The target is the YbjN domain-containing protein from an Anaerolineae bacterium.

Target sequence: MSNIQSMLTYFLERYDVQYEAKDFGILIPFAGEEAYDDYIIIIQLEEPWLRFYIPAIAPRPDATRCLQLMQVQDRLRGARLIVDNSGIGLVYELYVKAGLAYEQFEAALDTLTGTVSLLLPYLFSPAAQVIGAEYVG

Starting binder: MPRPKRNFGGSERARRAIARVIRSFVDQLKDRPNDKLLKEIAELLAEFEADYENDETEELQEEIDEIARR

Predicted structure:
Amino acid sequence: MSNIQSMLTYFLERYDVQYEAKDFGILIPFAGEEAYDDYIIIIQLEEPWLRFYIPAIAPRPDATRCLQLMQVQDRLRGARLIVDNSGIGLVYELYVKAGLAYEQFEAALDTLTGTVSLLLPYLFSPAAQVIGAEYVG
Amino acid sequence: MPRPKRNFGGSERARRAIARVIRSFVDQLKDRPNDKLLKEIAELLAEFEADYENDETEELQEEIDEIARR
């Protein structure tokens, strides 16, 4: 077990985070808000990068939707949208060559969960854009 | 930072979340086969099916079986 992997396990256990460790990553479940589904953050270590990843938070978009997602990208902080065969995902990455502080770990989780809360209404309601709309009289 | 604990697969919303994870890796494995990862995903699906079976889990199992055949 690497030093970064040991620090991850320590943070998860110390702060009583429910998780499952698999060979391909650490899985952390989060409750969806309102009518939206739950999601899972997967933490993957590929040194010197620590990747926090939410696969398929929304269905795979067509080309027009992809352009809209690129415009949304500019409003995000730290997290980024990705599109693959399974849909739209979110990624947050840390460079951990010098180690991993708890504050970095916490910020990654907080940023991803906050980004989900911001984006889900937009991703499932193309007529009403929560993040990009101005309701100016 | 602590979040309320939530059981895997305890609700329909949680089950759909796990299914999306499995789907995501199955789709990745179609493009970039990896026997070790395929085994891990098959085991995850089997663990999930013990608590919940539906048409999606049947489709995922069929796709996993197809990837395993060369």

All structures and binding effects here are computed predictions, not measurements.

The first mutant changes binder Lys5 to Leu, Asn7 to Ser and Leu44 to Phe. Predicted binding is improved. In the binder's opening loop, Lys5 only grazed target Gln18, whereas Leu5 lies against target Pro29, Phe30, Ala31 and Asp38 and forms a backbone hydrogen bond with Pro29. On helix 2, the larger Phe44 settles onto target Lys22, Phe24 and Leu27, while Ser7 stays peripheral. Either new patch could explain the gain. This mutant becomes the template, the design that further mutations build on.

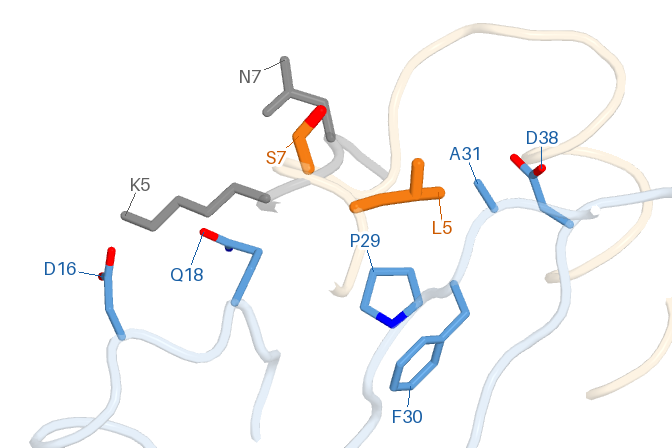
Lys5 to Leu and Asn7 to Ser, with old side chains gray, new ones orange, and target residues including Pro29, Phe30 and Asp38 blue. Only one of the repeated predictions is pictured each time, with dashes for its possible hydrogen bonds; the text counts only contacts that most of the models share.

Next, binder Phe8 goes to Leu, Ala14 to Gly and Ser24 to Ala. Predicted affinity rises, and all three join the template. Leu8 keeps the ring's contacts with target Glu20, Leu27, Pro29 and Ile40. In helix 1, Gly14 restores a backbone hydrogen bond to target Asp38 that the starting binder had, while Ala24 gives up one to target Tyr53. Smaller side chains may allow a closer fit, though the contacts don't settle it.

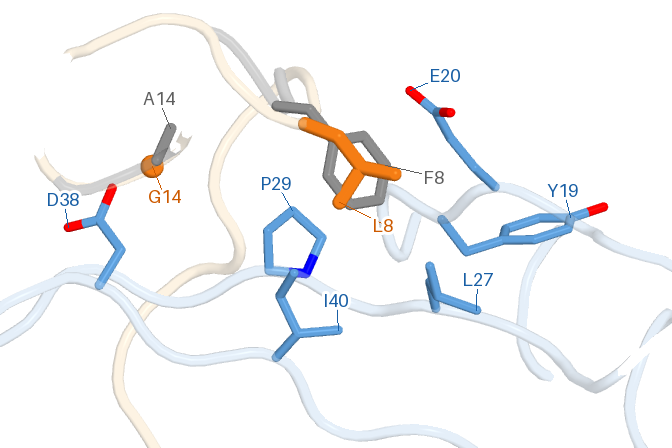
Phe8 to Leu and Ala14 to Gly, near target Leu27, Pro29, Asp38 and Ile40.

Changing binder Met1 to Pro, Pro2 to Ala and Gly14 to Ser leaves predicted binding essentially unchanged, so the template stays. Position 1 lets go of target Leu109, Asp110 and Thr113, but positions 2 and 14 keep their partners. The tip's contacts may be dispensable, or offset by new hydrogen bonds elsewhere.

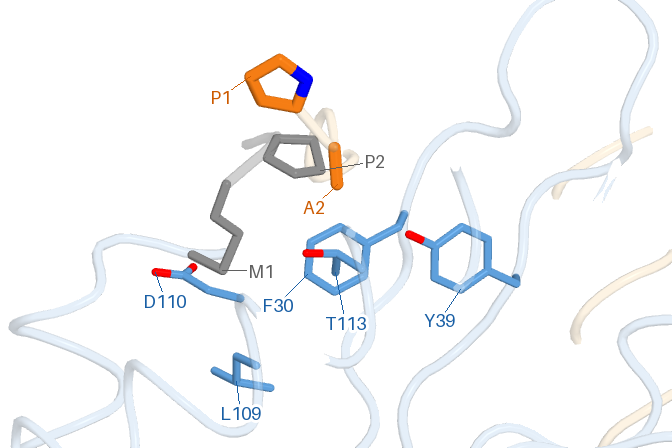
Met1 to Pro and Pro2 to Ala, near target Phe30, Leu109 and Thr113.

In helix 1, Ile18 to Thr, Phe25 to Ile and Asp27 to Glu are together predicted to impair binding, and are dropped. Phe25 spanned target Phe24 and Ile42, but the shorter Ile reaches only Phe24. Glu27 moves a hydrogen bond from target Ser86 to Asn85, and position 18 remains marginal. Thinner hydrophobic coverage is a plausible cause.

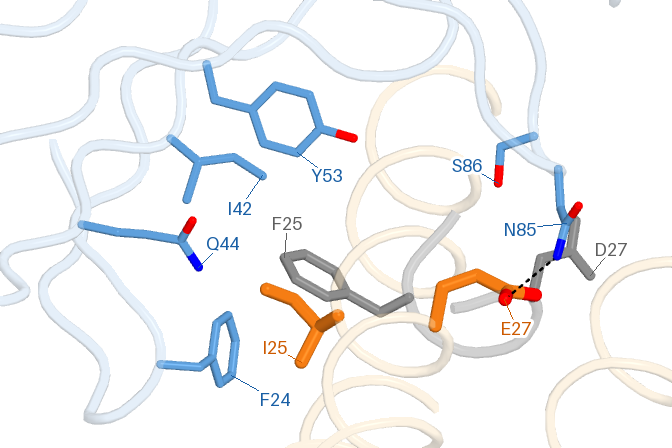
Phe25 to Ile and Asp27 to Glu, with target Phe24, Ile42, Asn85 and Ser86.

Another mutant combines Leu5 to Ile, Arg13 to Val and Glu43 to Met. Predicted affinity falls sharply, and the template stands. Binder Arg13 hydrogen-bonded to the backbone of target Glu34 and Tyr36, which a short, nonpolar valine cannot do. Ile5 loses target Phe30 and Asp38, and Met43 removes a like charge near target Asp23 without finding a partner. The losses at positions 5 and 13 are both suspects.

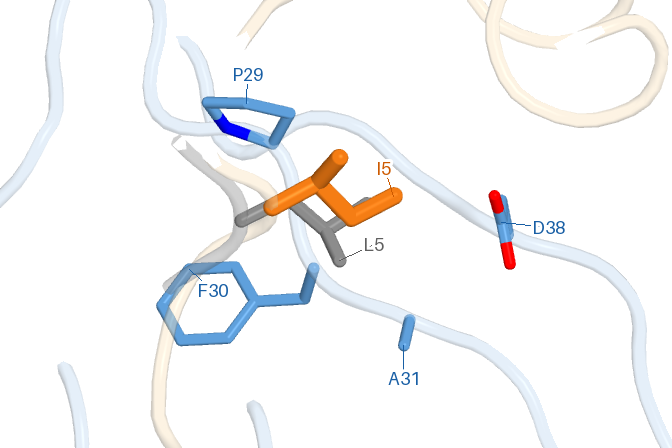
Leu5 to Ile, beside target Pro29, Phe30, Ala31 and Asp38.

On its own, binder Asn34 to Asp is predicted to be harmless but no help, and is not kept. It sits in the loop between the helices, where neither side chain makes lasting contact with the target.

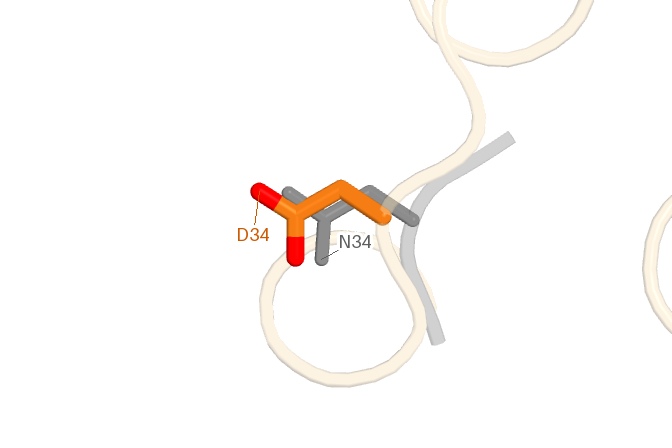
Asn34 to Asp, with no target residue close enough to draw.

With binder Pro2 to Arg, Arg13 to Lys and Arg23 to Tyr, predicted binding is about the same, so the template holds. Lys13 preserves the hydrogen bonds to the backbone of target Glu34 and Tyr36, suggesting that either long, positive side chain suits this acidic loop. Arg2 adds a salt bridge to target Glu33 and Tyr23 leans on target Ser86, with no net benefit.

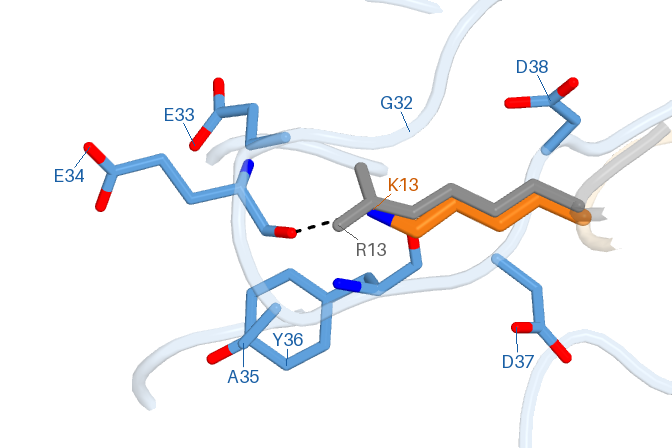
Arg13 to Lys, along the target loop from Gly32 to Asp38.

Mutating binder Pro4 to Phe, Asp27 to Gln and Glu43 to Asn is expected to hurt, and none is retained. Pro4 rested on target Ile28 and Phe30, while Phe4 meets target Gln18 instead. The backbone hydrogen bonds from binder Leu5 and Gly14 disappear, hinting that proline helps seat the opening loop. Gln27 also loses the bond to target Ser86, so the blame may be shared.

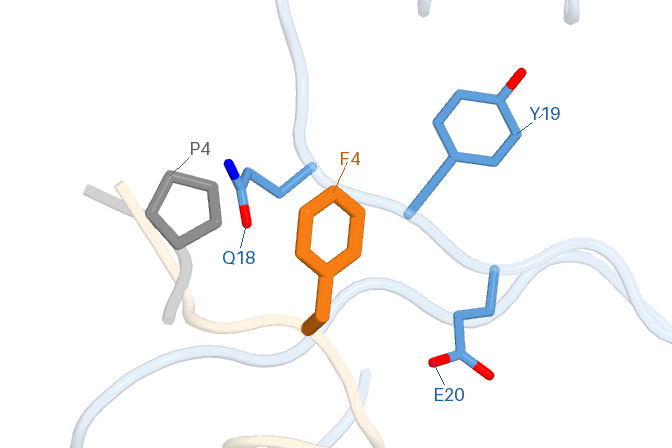
Pro4 to Phe, with the old binder laid onto the new pose, near target Gln18, Tyr19 and Glu20.

Binder Ser7 to Trp, Ala17 to Leu and Glu40 to Asn come next. Predicted binding is reduced, leaving the template as it is. Ala17 fitted against target Asp38 and Ile40; the bulkier Leu trades Ile40 for Pro29 and Tyr39, and the binder's first few residues rearrange. Trp7 finds no steady partner, and Asn40 keeps target Phe24 but leaves Asp23. Crowding beneath helix 1 is one possible reading.

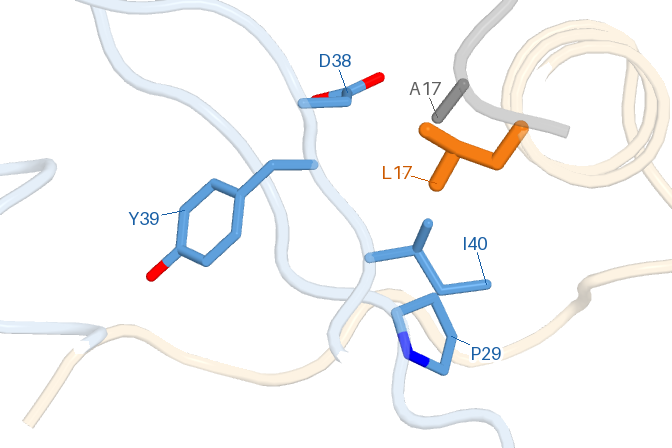
Ala17 to Leu, with target Pro29, Asp38, Tyr39 and Ile40.

The single mutation Arg6 to Pro is predicted to improve binding and enters the template. Both side chains merely brush target Gln18, so direct contacts don't explain the gain. Proline restricts the backbone and may hold the opening loop nearer its bound shape.

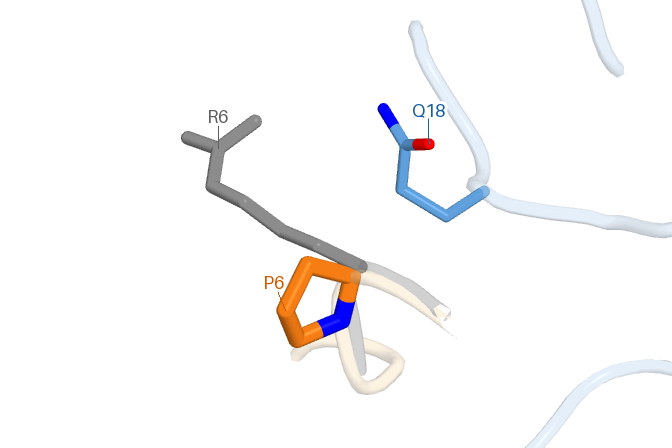
Arg6 to Pro, beside target Gln18.

Across the two helices, Phe25 goes to Ser, Ile41 to Val and Phe44 to Met. Predicted binding is greatly reduced, and the mutant is set aside. All three original side chains gathered around target Phe24. Now Ser25 scarcely reaches it and loses target Ile42, Val41 falls out of contact, and only Met44 keeps its partners. The salt bridge from binder Glu47 to target Lys22 also goes. Dismantling this hydrophobic cluster is the likeliest cost.

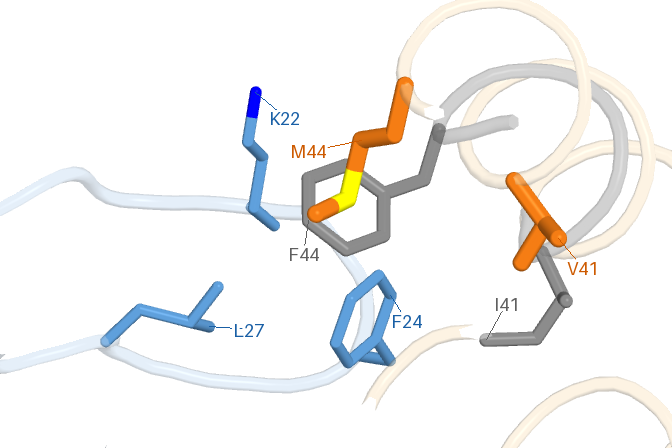
Phe44 to Met and Ile41 to Val, with target Lys22, Phe24 and Leu27.

In the opening loop, Leu5 to Lys, Pro6 to Asp and Ser7 to Asn are predicted to be harmful as a set, and are discarded. Here Lys5 keeps leucine's contacts, backbone hydrogen bond included, and adds a salt bridge to target Asp38, while Asp6 rests on target Gln18. Binder Leu8, however, slips off target Glu20 and Leu27. Losing proline's stiffness may outweigh the added contacts.

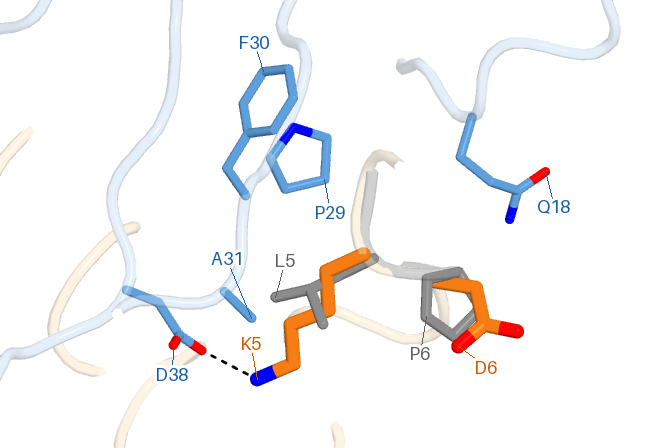
Leu5 to Lys and Pro6 to Asp, near target Gln18, Pro29, Phe30 and Asp38.

When binder Ser11 goes to Tyr, Ile18 to Trp and Glu40 to Lys, predicted affinity falls and the template stays. Tyr11 loses serine's hydrogen bond to target Asp38. Where Ile18 hardly met the target, Trp18 reaches its Glu20, Leu27, Pro29 and Ile40, the patch used by binder Leu8. The binder shifts and its tip leaves target Phe30, perhaps to accommodate that bulk. Removing a like charge near target Asp23 with Lys40 does not rescue the set.

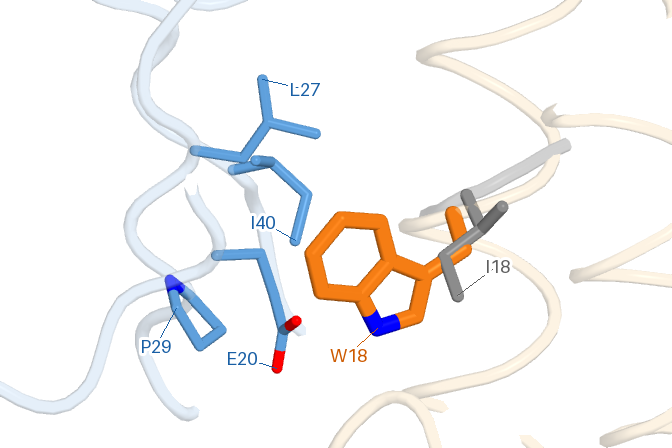
Ile18 to Trp, with target Glu20, Leu27, Pro29 and Ile40.

Binder Asp27 to Asn alone leaves predicted affinity about level and is not adopted. The amide keeps the contact with target Asn85 and the hydrogen bond to Ser86, so the negative charge appears unnecessary.

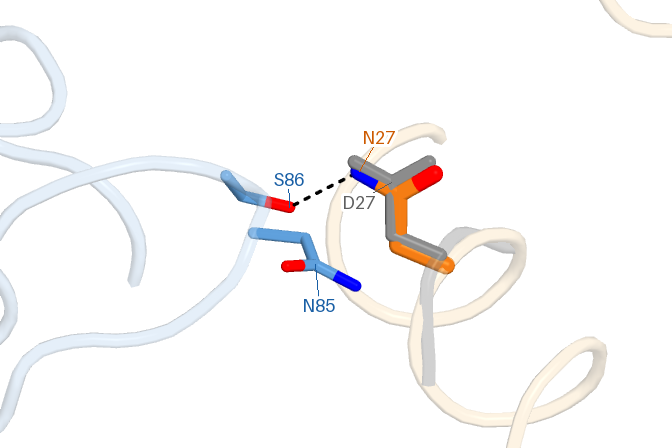
Asp27 to Asn, beside target Asn85 and Ser86.

Together, binder Leu5 to Ala, Ala17 to Leu and Val21 to Leu are expected to hurt, and are left behind. Ala5 retains only target Pro29, without the backbone hydrogen bond. Leu17 adds target Tyr39, Leu21 swaps target Pro55 for Leu27, and the binder shifts. A weaker loop anchor and extra bulk under helix 1 could both contribute.

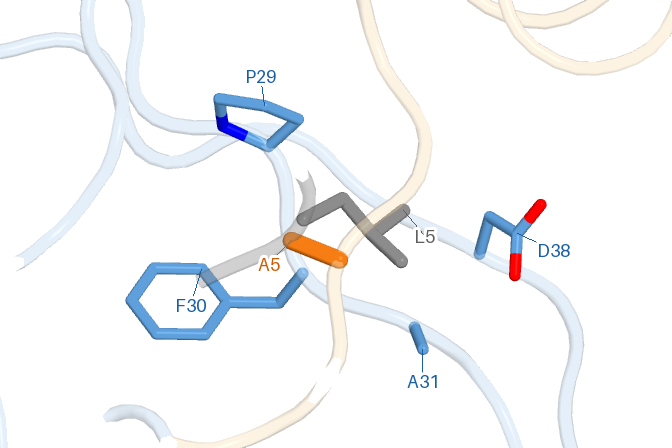
Leu5 to Ala, with target Pro29, Phe30, Ala31 and Asp38.

A further mutant carries Pro6 to Ser, Ser7 to Ile and Arg23 to Tyr. Predicted binding is reduced, so it does not replace the template. None of these positions has much contact before or after, yet the binder's tip moves, with Met1 leaving target Phe30 and Leu109. That fits a role for Pro6 in shaping the loop, without isolating it.

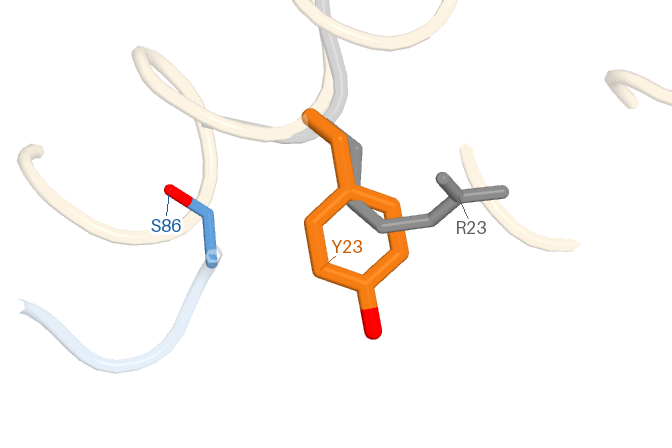
Arg23 to Tyr, near target Ser86.

The best design overall carries Lys5 to Leu, Arg6 to Pro, Asn7 to Ser, Phe8 to Leu, Ala14 to Gly, Ser24 to Ala and Leu44 to Phe. Its predicted binding is far better than the starting binder's, and its interface is modelled with confidence.

Final binder: MPRPLPSLGGSERGRRAIARVIRAFVDQLKDRPNDKLLKEIAEFLAEFEADYENDETEELQEEIDEIARR

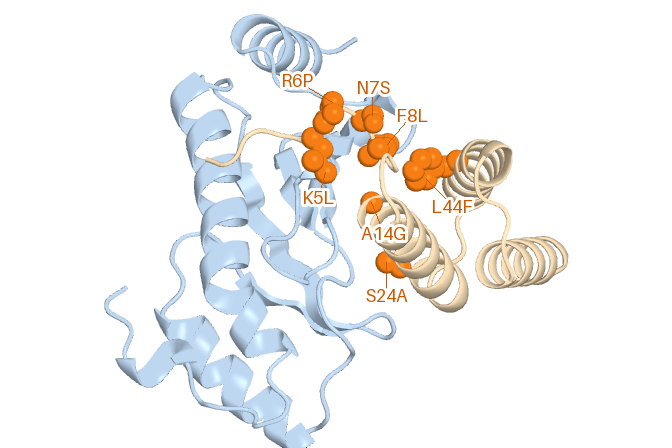
The final complex, with the target pale blue, the binder pale orange, and side chains that differ from the start as orange spheres.

Against this target, the predictions favor a well-shaped opening loop lying across target Pro29 and Phe30, with binder Leu5 and Leu8 supplying nonpolar contact and prolines at 4 and 6 probably supplying stiffness. Only Pro6 has its benefit isolated. They also favor large hydrophobic side chains around target Phe24, provided by binder Phe25, Ile41 and Phe44.

The target's acidic loop, Glu34 to Asp38, appears to suit positive charges and hydrogen bond donors: Arg or Lys at binder position 13, along with Ser11 and the unvaried Arg16 and Arg20. The favored face of helix 1 is compact, with Gly14, Ala17, Val21 and Ala24, and either Asp or Asn at 27 serves to reach target Ser86.

The changes to avoid, all seen only in combinations, are shrinking the hydrophobic cluster, putting a short nonpolar residue at binder position 13, replacing Pro4, Leu5 or Pro6, and adding bulk at 17, 18 or 21.